Biochemist: The target is ribosomal protein S18-alanine N-acetyltransferase from Saccharospirillum.

Target sequence: MMHLTPADSRMLDRVRRIDLSAGLHPWPETALVRALQAGELQLATVGNETLGFLVSQAVLDETTLMHLAVAGEHQRQGWGWQMMQGWVEQQRRAGQQRLLLEVRTTNQAAISLYRSLGFDTVGQRRGYYVSPDDVEDALVMALTLSPTGSDPNGVGA

Starting binder: METIKEKYERILAKLKELIKEHADDPEEADYYRRAAILLEYLFESPELNDDYAIEILDRYSEIIQ

Structure prediction before any mutation:
Amino acid sequence: MMHLTPADSRMLDRVRRIDLSAGLHPWPETALVRALQAGELQLATVGNETLGFLVSQAVLDETTLMHLAVAGEHQRQGWGWQMMQGWVEQQRRAGQQRLLLEVRTTNQAAISLYRSLGFDTVGQRRGYYVSPDDVEDALVMALTLSPTGSDPNGVGA
Amino acid sequence: METIKEKYERILAKLKELIKEHADDPEEADYYRRAAILLEYLFESPELNDDYAIEILDRYSEIIQ
């Protein structure tokens, strides 16, 4: 059974190792330190294994997913989906009304995952990820946590 | 002091400056870039209220410092 558990600053080395092993867009160490100090970083664990972590920031009744990393050795086993599902349920139980995230348009696997959880595109920013080698757009996606009888998997049913 | 709009414009401008300053450091540049994307989206929302805007700007001030 996977659990999401807040980490503290003693976990920095583990979190940084996981982030680097995940391979795609690791955060700077200073950002990880801030997230740990603010209590905004949660580890995903099964038994004694740390599968990954996520960072989310709640402001009033809205929570934004700021970062999600699955450790390289645990990737492509569905853990990203389980982490997201657990986080969505955690936020619903906490009474949040909307979840928000940003994703590169080229990351179709993540977009498909988020849509399967009920996230919809609510914005797009052109040319935002500009590097010497690449230009990518960003999507902003949101999930409304409505107590009015809809769930992400039951839309329209 | 600063209005909400003035603070938003200052923080966004600083984020864009930090992206340029870290052009050769993808970790740092992407971190500020994501912050700028989210901040712009939130402030373009017609549903943005002042209490939420104040809280968001306070949080994003920490990112640029």

Structural biologist: All structures and binding effects here are computed, not measured in a laboratory.

Biochemist: What comes of changing the binder's glutamate 28 to lysine and glutamate 62 to lysine?

Structural biologist: Glu28, in helix 2, rests against the target's Pro28; Glu62, in helix 3, grazes the target's Arg34. The variant is a far poorer predicted binder and cannot be placed reliably. Reversing charges near that arginine may be costly.

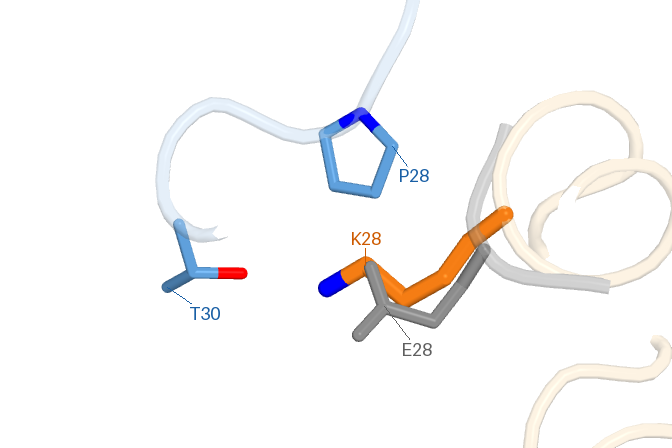
Glutamate 28 to lysine, overlaid on the earlier pose, with the old side chain gray, the new orange, and target Pro28 and Thr30 blue. In every panel, a dashed line is a polar contact in that particular model; a bond that most other predictions lack is treated as absent in the text.

Biochemist: Leucine 12 to phenylalanine, arginine 33 to tyrosine, arginine 34 to valine and alanine 36 to tyrosine?

Structural biologist: Leu12, Arg33 and Ala36 flank the target's Tyr128, while binder Arg34 bonds to its Glu102 and Met66 backbone. The set is computed to be strongly unfavorable. No dependable pose emerges; perhaps the added rings crowd Tyr128.

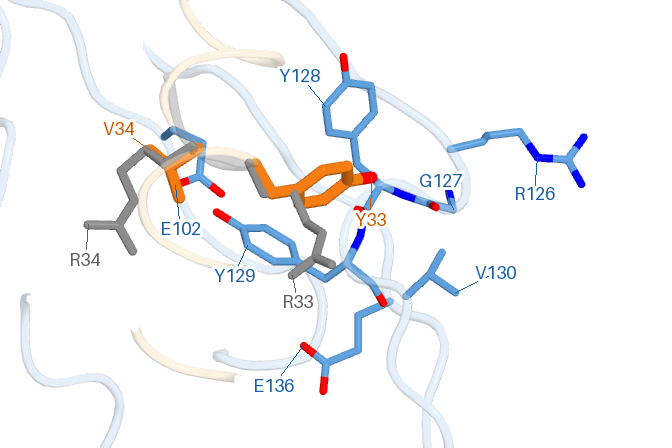
Arginine 33 to tyrosine and arginine 34 to valine, overlaid on the earlier pose, near target Glu102, Tyr128 and Tyr129.

Biochemist: Glutamate 27 to asparagine, aspartate 30 to asparagine, alanine 36 to serine and glutamate 44 to lysine?

Structural biologist: The old residues meet the target's Pro26, Arg104, Tyr128 and Arg125, respectively. This is a poorer predicted binder. Ser36 hydrogen-bonds to Tyr128, but the salt bridges to both arginines vanish, probably outweighing that gain.

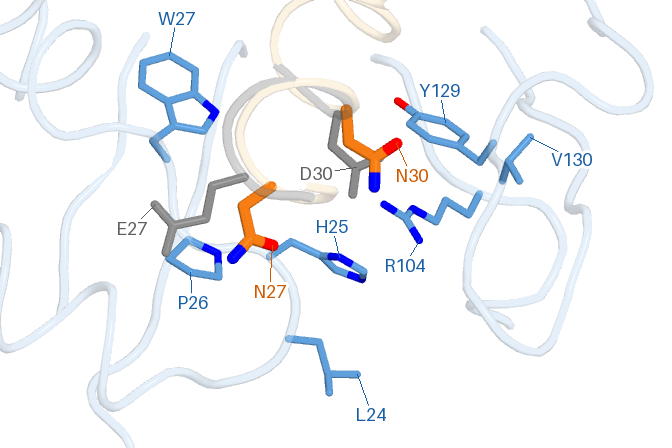
Glutamate 27 to asparagine and aspartate 30 to asparagine, near target Pro26, Arg104 and Tyr129.

Biochemist: Arginine 34 to alanine and tyrosine 52 to arginine?

Structural biologist: Binder Arg34 pairs with the target's Glu102; Tyr52 lies along its Val59, Leu60 and Glu62. The pair is computed to be favorable, giving the best design so far. Ala34 gives up the salt bridge, while Arg52 forms one with the target's Asp61. Positive charge plausibly suits that acidic loop, though either change could be responsible.

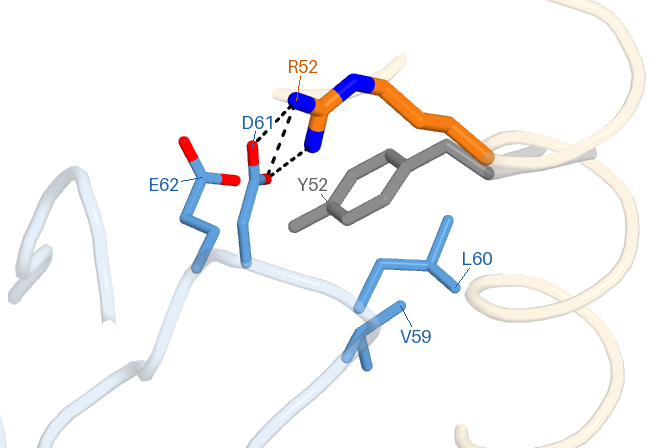
Tyrosine 52 to arginine, beside target Leu60, Asp61 and Glu62.

Biochemist: On that design, arginine 33 to valine and tyrosine 41 to phenylalanine?

Structural biologist: Arg33 hydrogen-bonds to the target's Tyr128 backbone, and Tyr41 to its Arg98. Predicted binding is about the same, so neither change stays. Both bonds disappear, but Val33 still touches the target's Tyr128 and Tyr129, and Phe41 its Leu100, Val122 and Val140. Nonpolar contact apparently suffices.

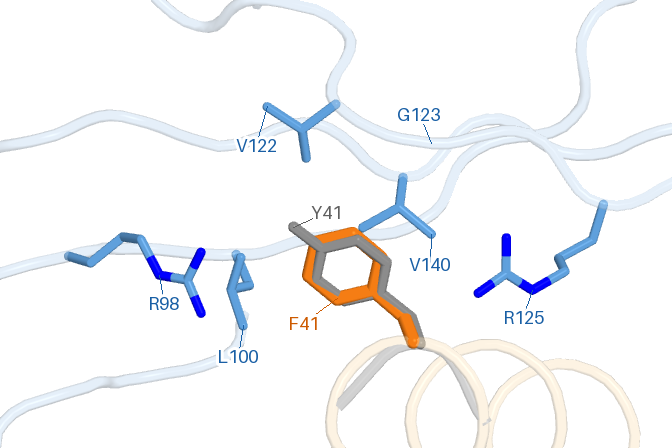
Tyrosine 41 to phenylalanine, among target Arg98, Leu100, Val122 and Val140.

Biochemist: Glutamate 28 to leucine, tyrosine 31 to tryptophan, tyrosine 60 to histidine and isoleucine 63 to aspartate?

Structural biologist: Glu28 and Tyr31 sit at the target's Trp27–Pro28 loop; Tyr60 brushes its Gln57, and Ile63 its Arg34 and Met66. The result is a much poorer predicted binder. The loop contacts persist, while His60 loses steady contact. Charge at the formerly hydrophobic position 63 might contribute.

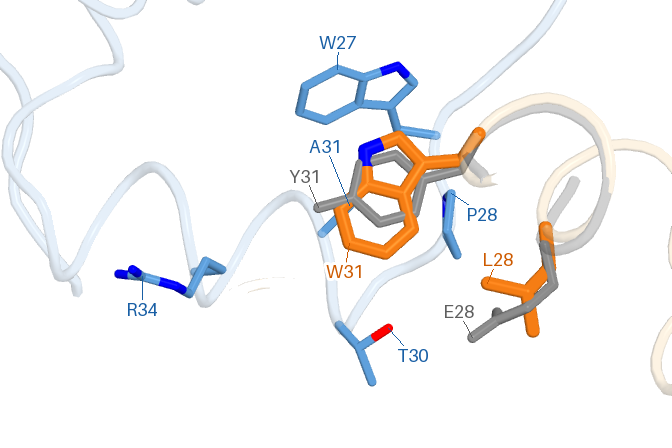
Tyrosine 31 to tryptophan and glutamate 28 to leucine, against target Trp27, Pro28 and Ala31.

Biochemist: The binder's glutamate 40 to arginine and glutamate 62 to phenylalanine?

Structural biologist: They hydrogen-bond to the target's Tyr128 and Arg34, respectively, the latter through backbone. Replacing them is computed to be very unfavorable. Phe62 leans on that arginine, but Arg40 loses the tyrosine bond and approaches the target's Arg125, suggesting repulsion.

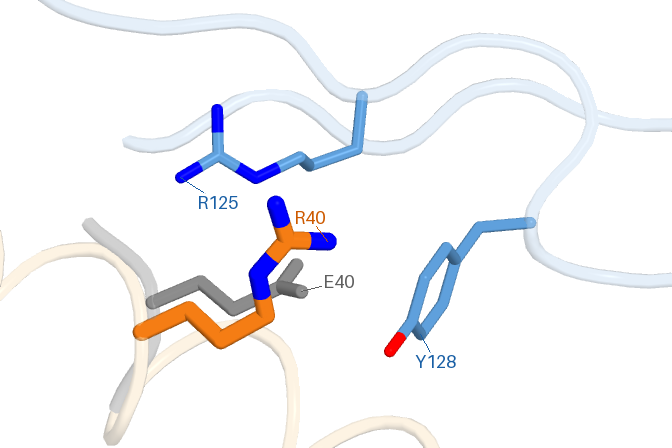
Glutamate 40 to arginine, near target Arg125 and Tyr128.

Biochemist: Alanine 34 to valine and leucine 42 to methionine?

Structural biologist: Ala34 skims the target's Glu102 and Tyr129; Leu42 skims its Glu62 and Leu100. The computed effect is neutral, and neither is kept. Val34 meets Glu102 more fully and Met42 remains peripheral, so modest hydrophobic swaps seem tolerated.

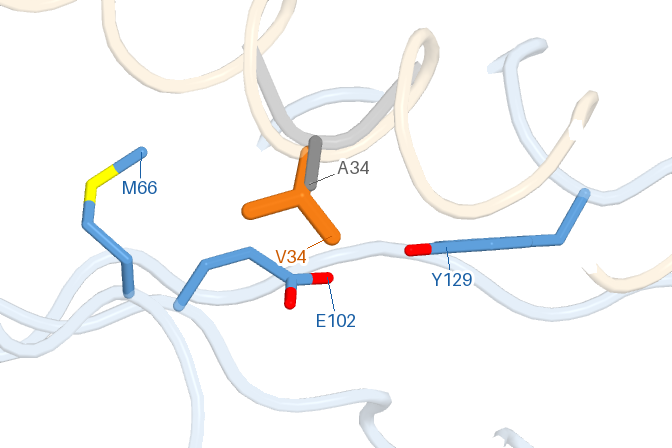
Alanine 34 to valine, near target Met66, Glu102 and Tyr129.

Biochemist: Arginine 33 to methionine and glutamate 44 to methionine?

Structural biologist: Arg33 binds the target's Tyr128 backbone, and Glu44 pairs with its Arg125. They yield a poorer predicted binder. Met33 keeps contact with Tyr128 and Tyr129, as valine does, so the lost Arg125 salt bridge is the likelier cause.

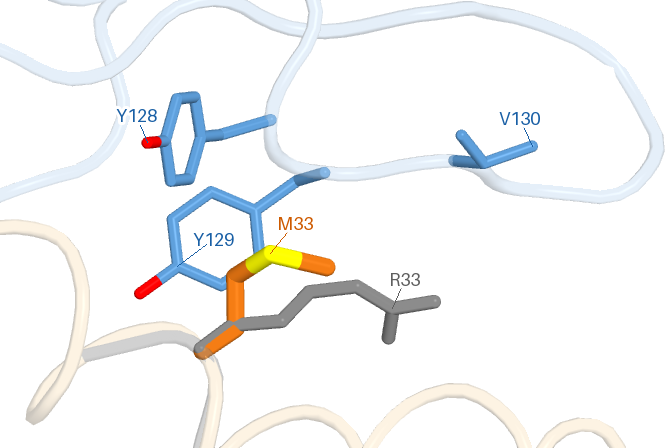
Arginine 33 to methionine, against target Tyr128 and Tyr129.

Biochemist: Glutamate 27 to arginine, glutamate 28 to aspartate, tyrosine 31 to arginine and glutamate 55 to arginine?

Structural biologist: Glu27 now pairs with the target's Arg16, Glu28 and Tyr31 cover its Pro28, and Glu55 touches its Leu60. Together the changes are computed to be unfavorable. Arg27 forfeits the salt bridge and Arg31 leaves Pro28; this surface may prefer an acid and a ring.

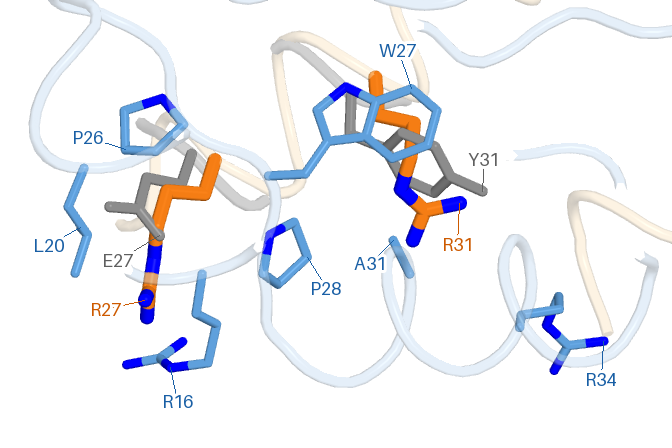
Tyrosine 31 to arginine and glutamate 27 to arginine, near target Arg16, Trp27 and Pro28.

Biochemist: Glutamate 28 to leucine and glutamate 55 to aspartate?

Structural biologist: They lie against the target's Pro28 and Leu60, respectively. This variant is a poorer predicted binder. Leu28 retains the proline and Asp55 shifts to the target's Val59, which hardly explains the decline.

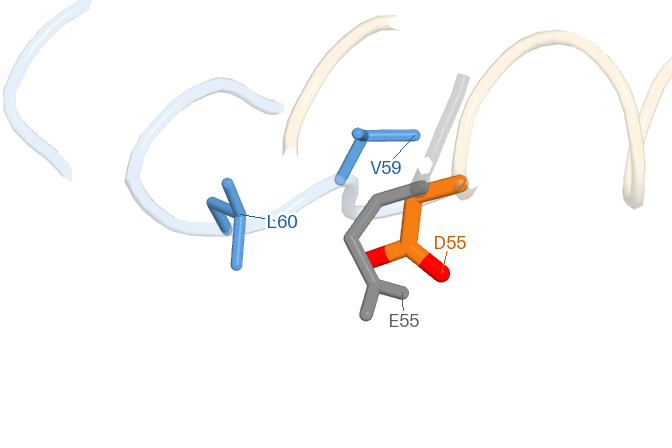
Glutamate 55 to aspartate, beside target Val59 and Leu60.

Biochemist: Aspartate 30 to tryptophan and arginine 33 to asparagine?

Structural biologist: Asp30 pairs with the target's Arg104, and Arg33 spans its Tyr128 and Tyr129. The combination is computed to be highly unfavorable. Trp30 reaches the target's His25 but cannot form the salt bridge, and Asn33 loses Tyr128. Both losses may matter.

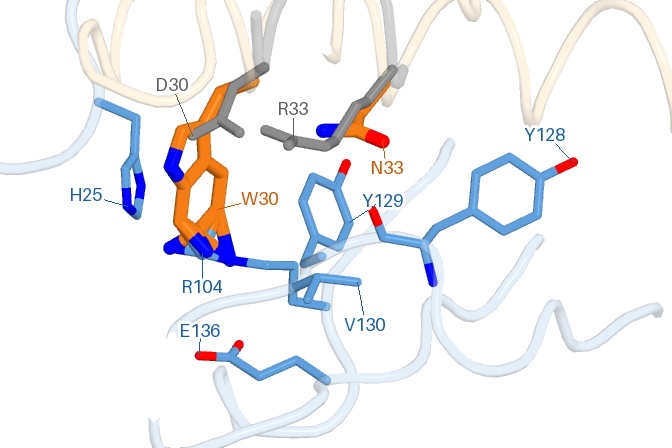
Aspartate 30 to tryptophan and arginine 33 to asparagine, near target His25, Arg104, Tyr128 and Tyr129.

Biochemist: Glutamate 55 to alanine and arginine 59 to lysine?

Structural biologist: Glu55 touches the target's Leu60; Arg59 pairs with the target's Glu40. This is a better predicted binder and becomes the best design so far. Ala55 and Lys59 preserve those contacts, leaving the gain unexplained, though an uncharged residue may suit the leucine.

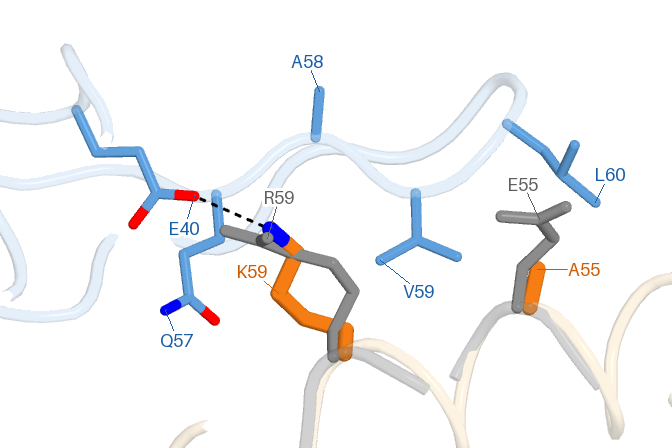
Arginine 59 to lysine and glutamate 55 to alanine, near target Glu40, Val59 and Leu60.

Biochemist: From there, aspartate 51 to glutamate and isoleucine 56 to threonine?

Structural biologist: The originals only graze the target's Leu60 and Val59, respectively. Predicted binding hardly moves, and both changes are dropped. Glu51 makes fuller contact with Leu60 and Thr56 stays marginal, suggesting permissive edge positions.

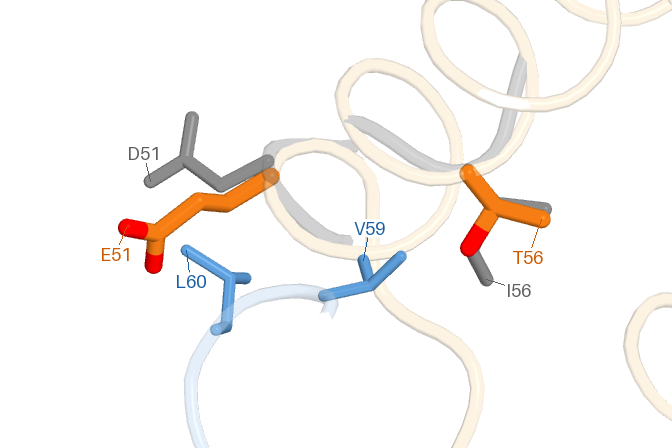
Aspartate 51 to glutamate and isoleucine 56 to threonine, beside target Val59 and Leu60.

Biochemist: Arginine 33 to valine with aspartate 51 to glutamate?

Structural biologist: Arg33 has its backbone bond to the target's Tyr128, and Asp51 brushes its Leu60. The pair is computed to be neutral and is not retained. Val33 holds both target tyrosines and Glu51 rests on Leu60, so the hydrogen bond again looks dispensable.

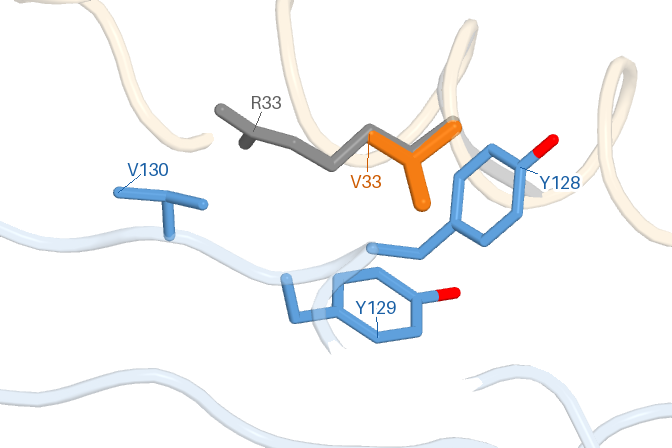
Arginine 33 to valine, against target Tyr128 and Tyr129.

Biochemist: Arginine 33 to valine, alanine 35 to leucine, tyrosine 41 to phenylalanine and leucine 42 to lysine?

Structural biologist: Arg33 and Tyr41 bond to the target's Tyr128 and Arg98, Ala35 has no lasting partner, and Leu42 skims the target's Glu62 and Leu100. The set is computed to be favorable and is kept. On the target, Val33 keeps both tyrosines, Leu35 brushes Met66, Phe41 adds Leu100 and Arg125, and Lys42 hydrogen-bonds to Thr64. Val33 with Phe41 is neutral in an earlier variant, hinting that Leu35 or Lys42 contributes.

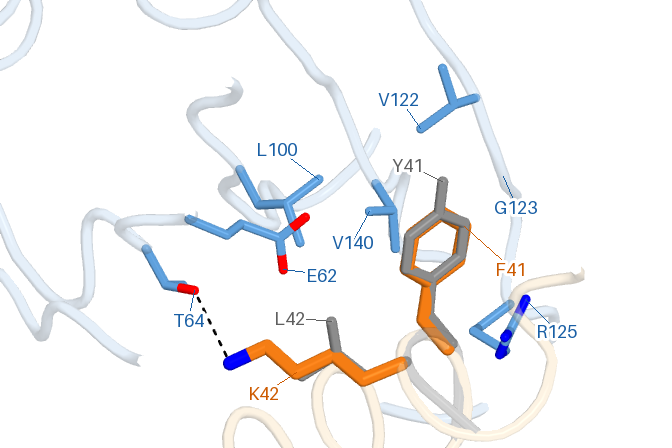
Tyrosine 41 to phenylalanine and leucine 42 to lysine, near target Thr64, Leu100, Val122 and Val140.

Biochemist: Which design is best overall?

Structural biologist: That last one, a far better predicted binder than the start, with a confidently modelled interface.

Final sequence: METIKEKYERILAKLKELIKEHADDPEEADYYVALAILLEFKFESPELNDDRAIAILDKYSEIIQ

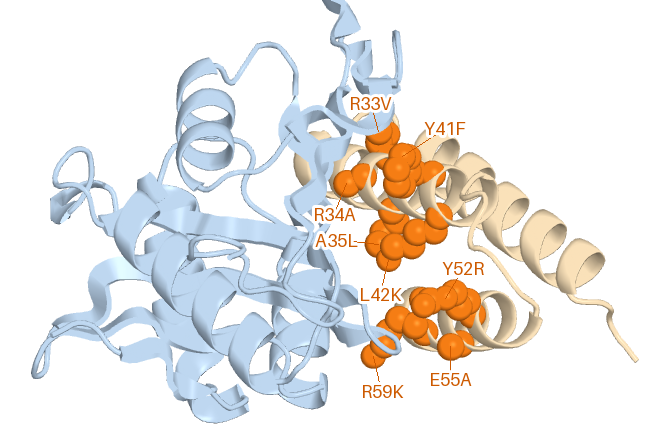
The final complex, target pale blue and binder pale orange, with side chains that differ from the start as orange spheres.

Biochemist: What does this target want from a binder?

Structural biologist: With the caution that no change is tested alone, the predictions favor acids at binder positions 27, 30, 40 and 44, facing the target's Arg16, Arg104, Tyr128 and Arg125. Helix 2 also supplies nonpolar contact: Tyr31 against the target's Trp27 and Pro28, Val33 and Ile37 against its Tyr128 and Tyr129, Leu38 against its Met66, and Phe41 against its Leu100, Val122 and Val140. Position 34 can be small, and lysine fits at 42. In helix 3, they favor bases at 52 and 59, facing the target's Asp61 and Glu40, with alanine at 55. They argue against removing the helix 2 acids, including Glu28, placing positive charge near the target's arginines, or crowding its Tyr128 with added rings.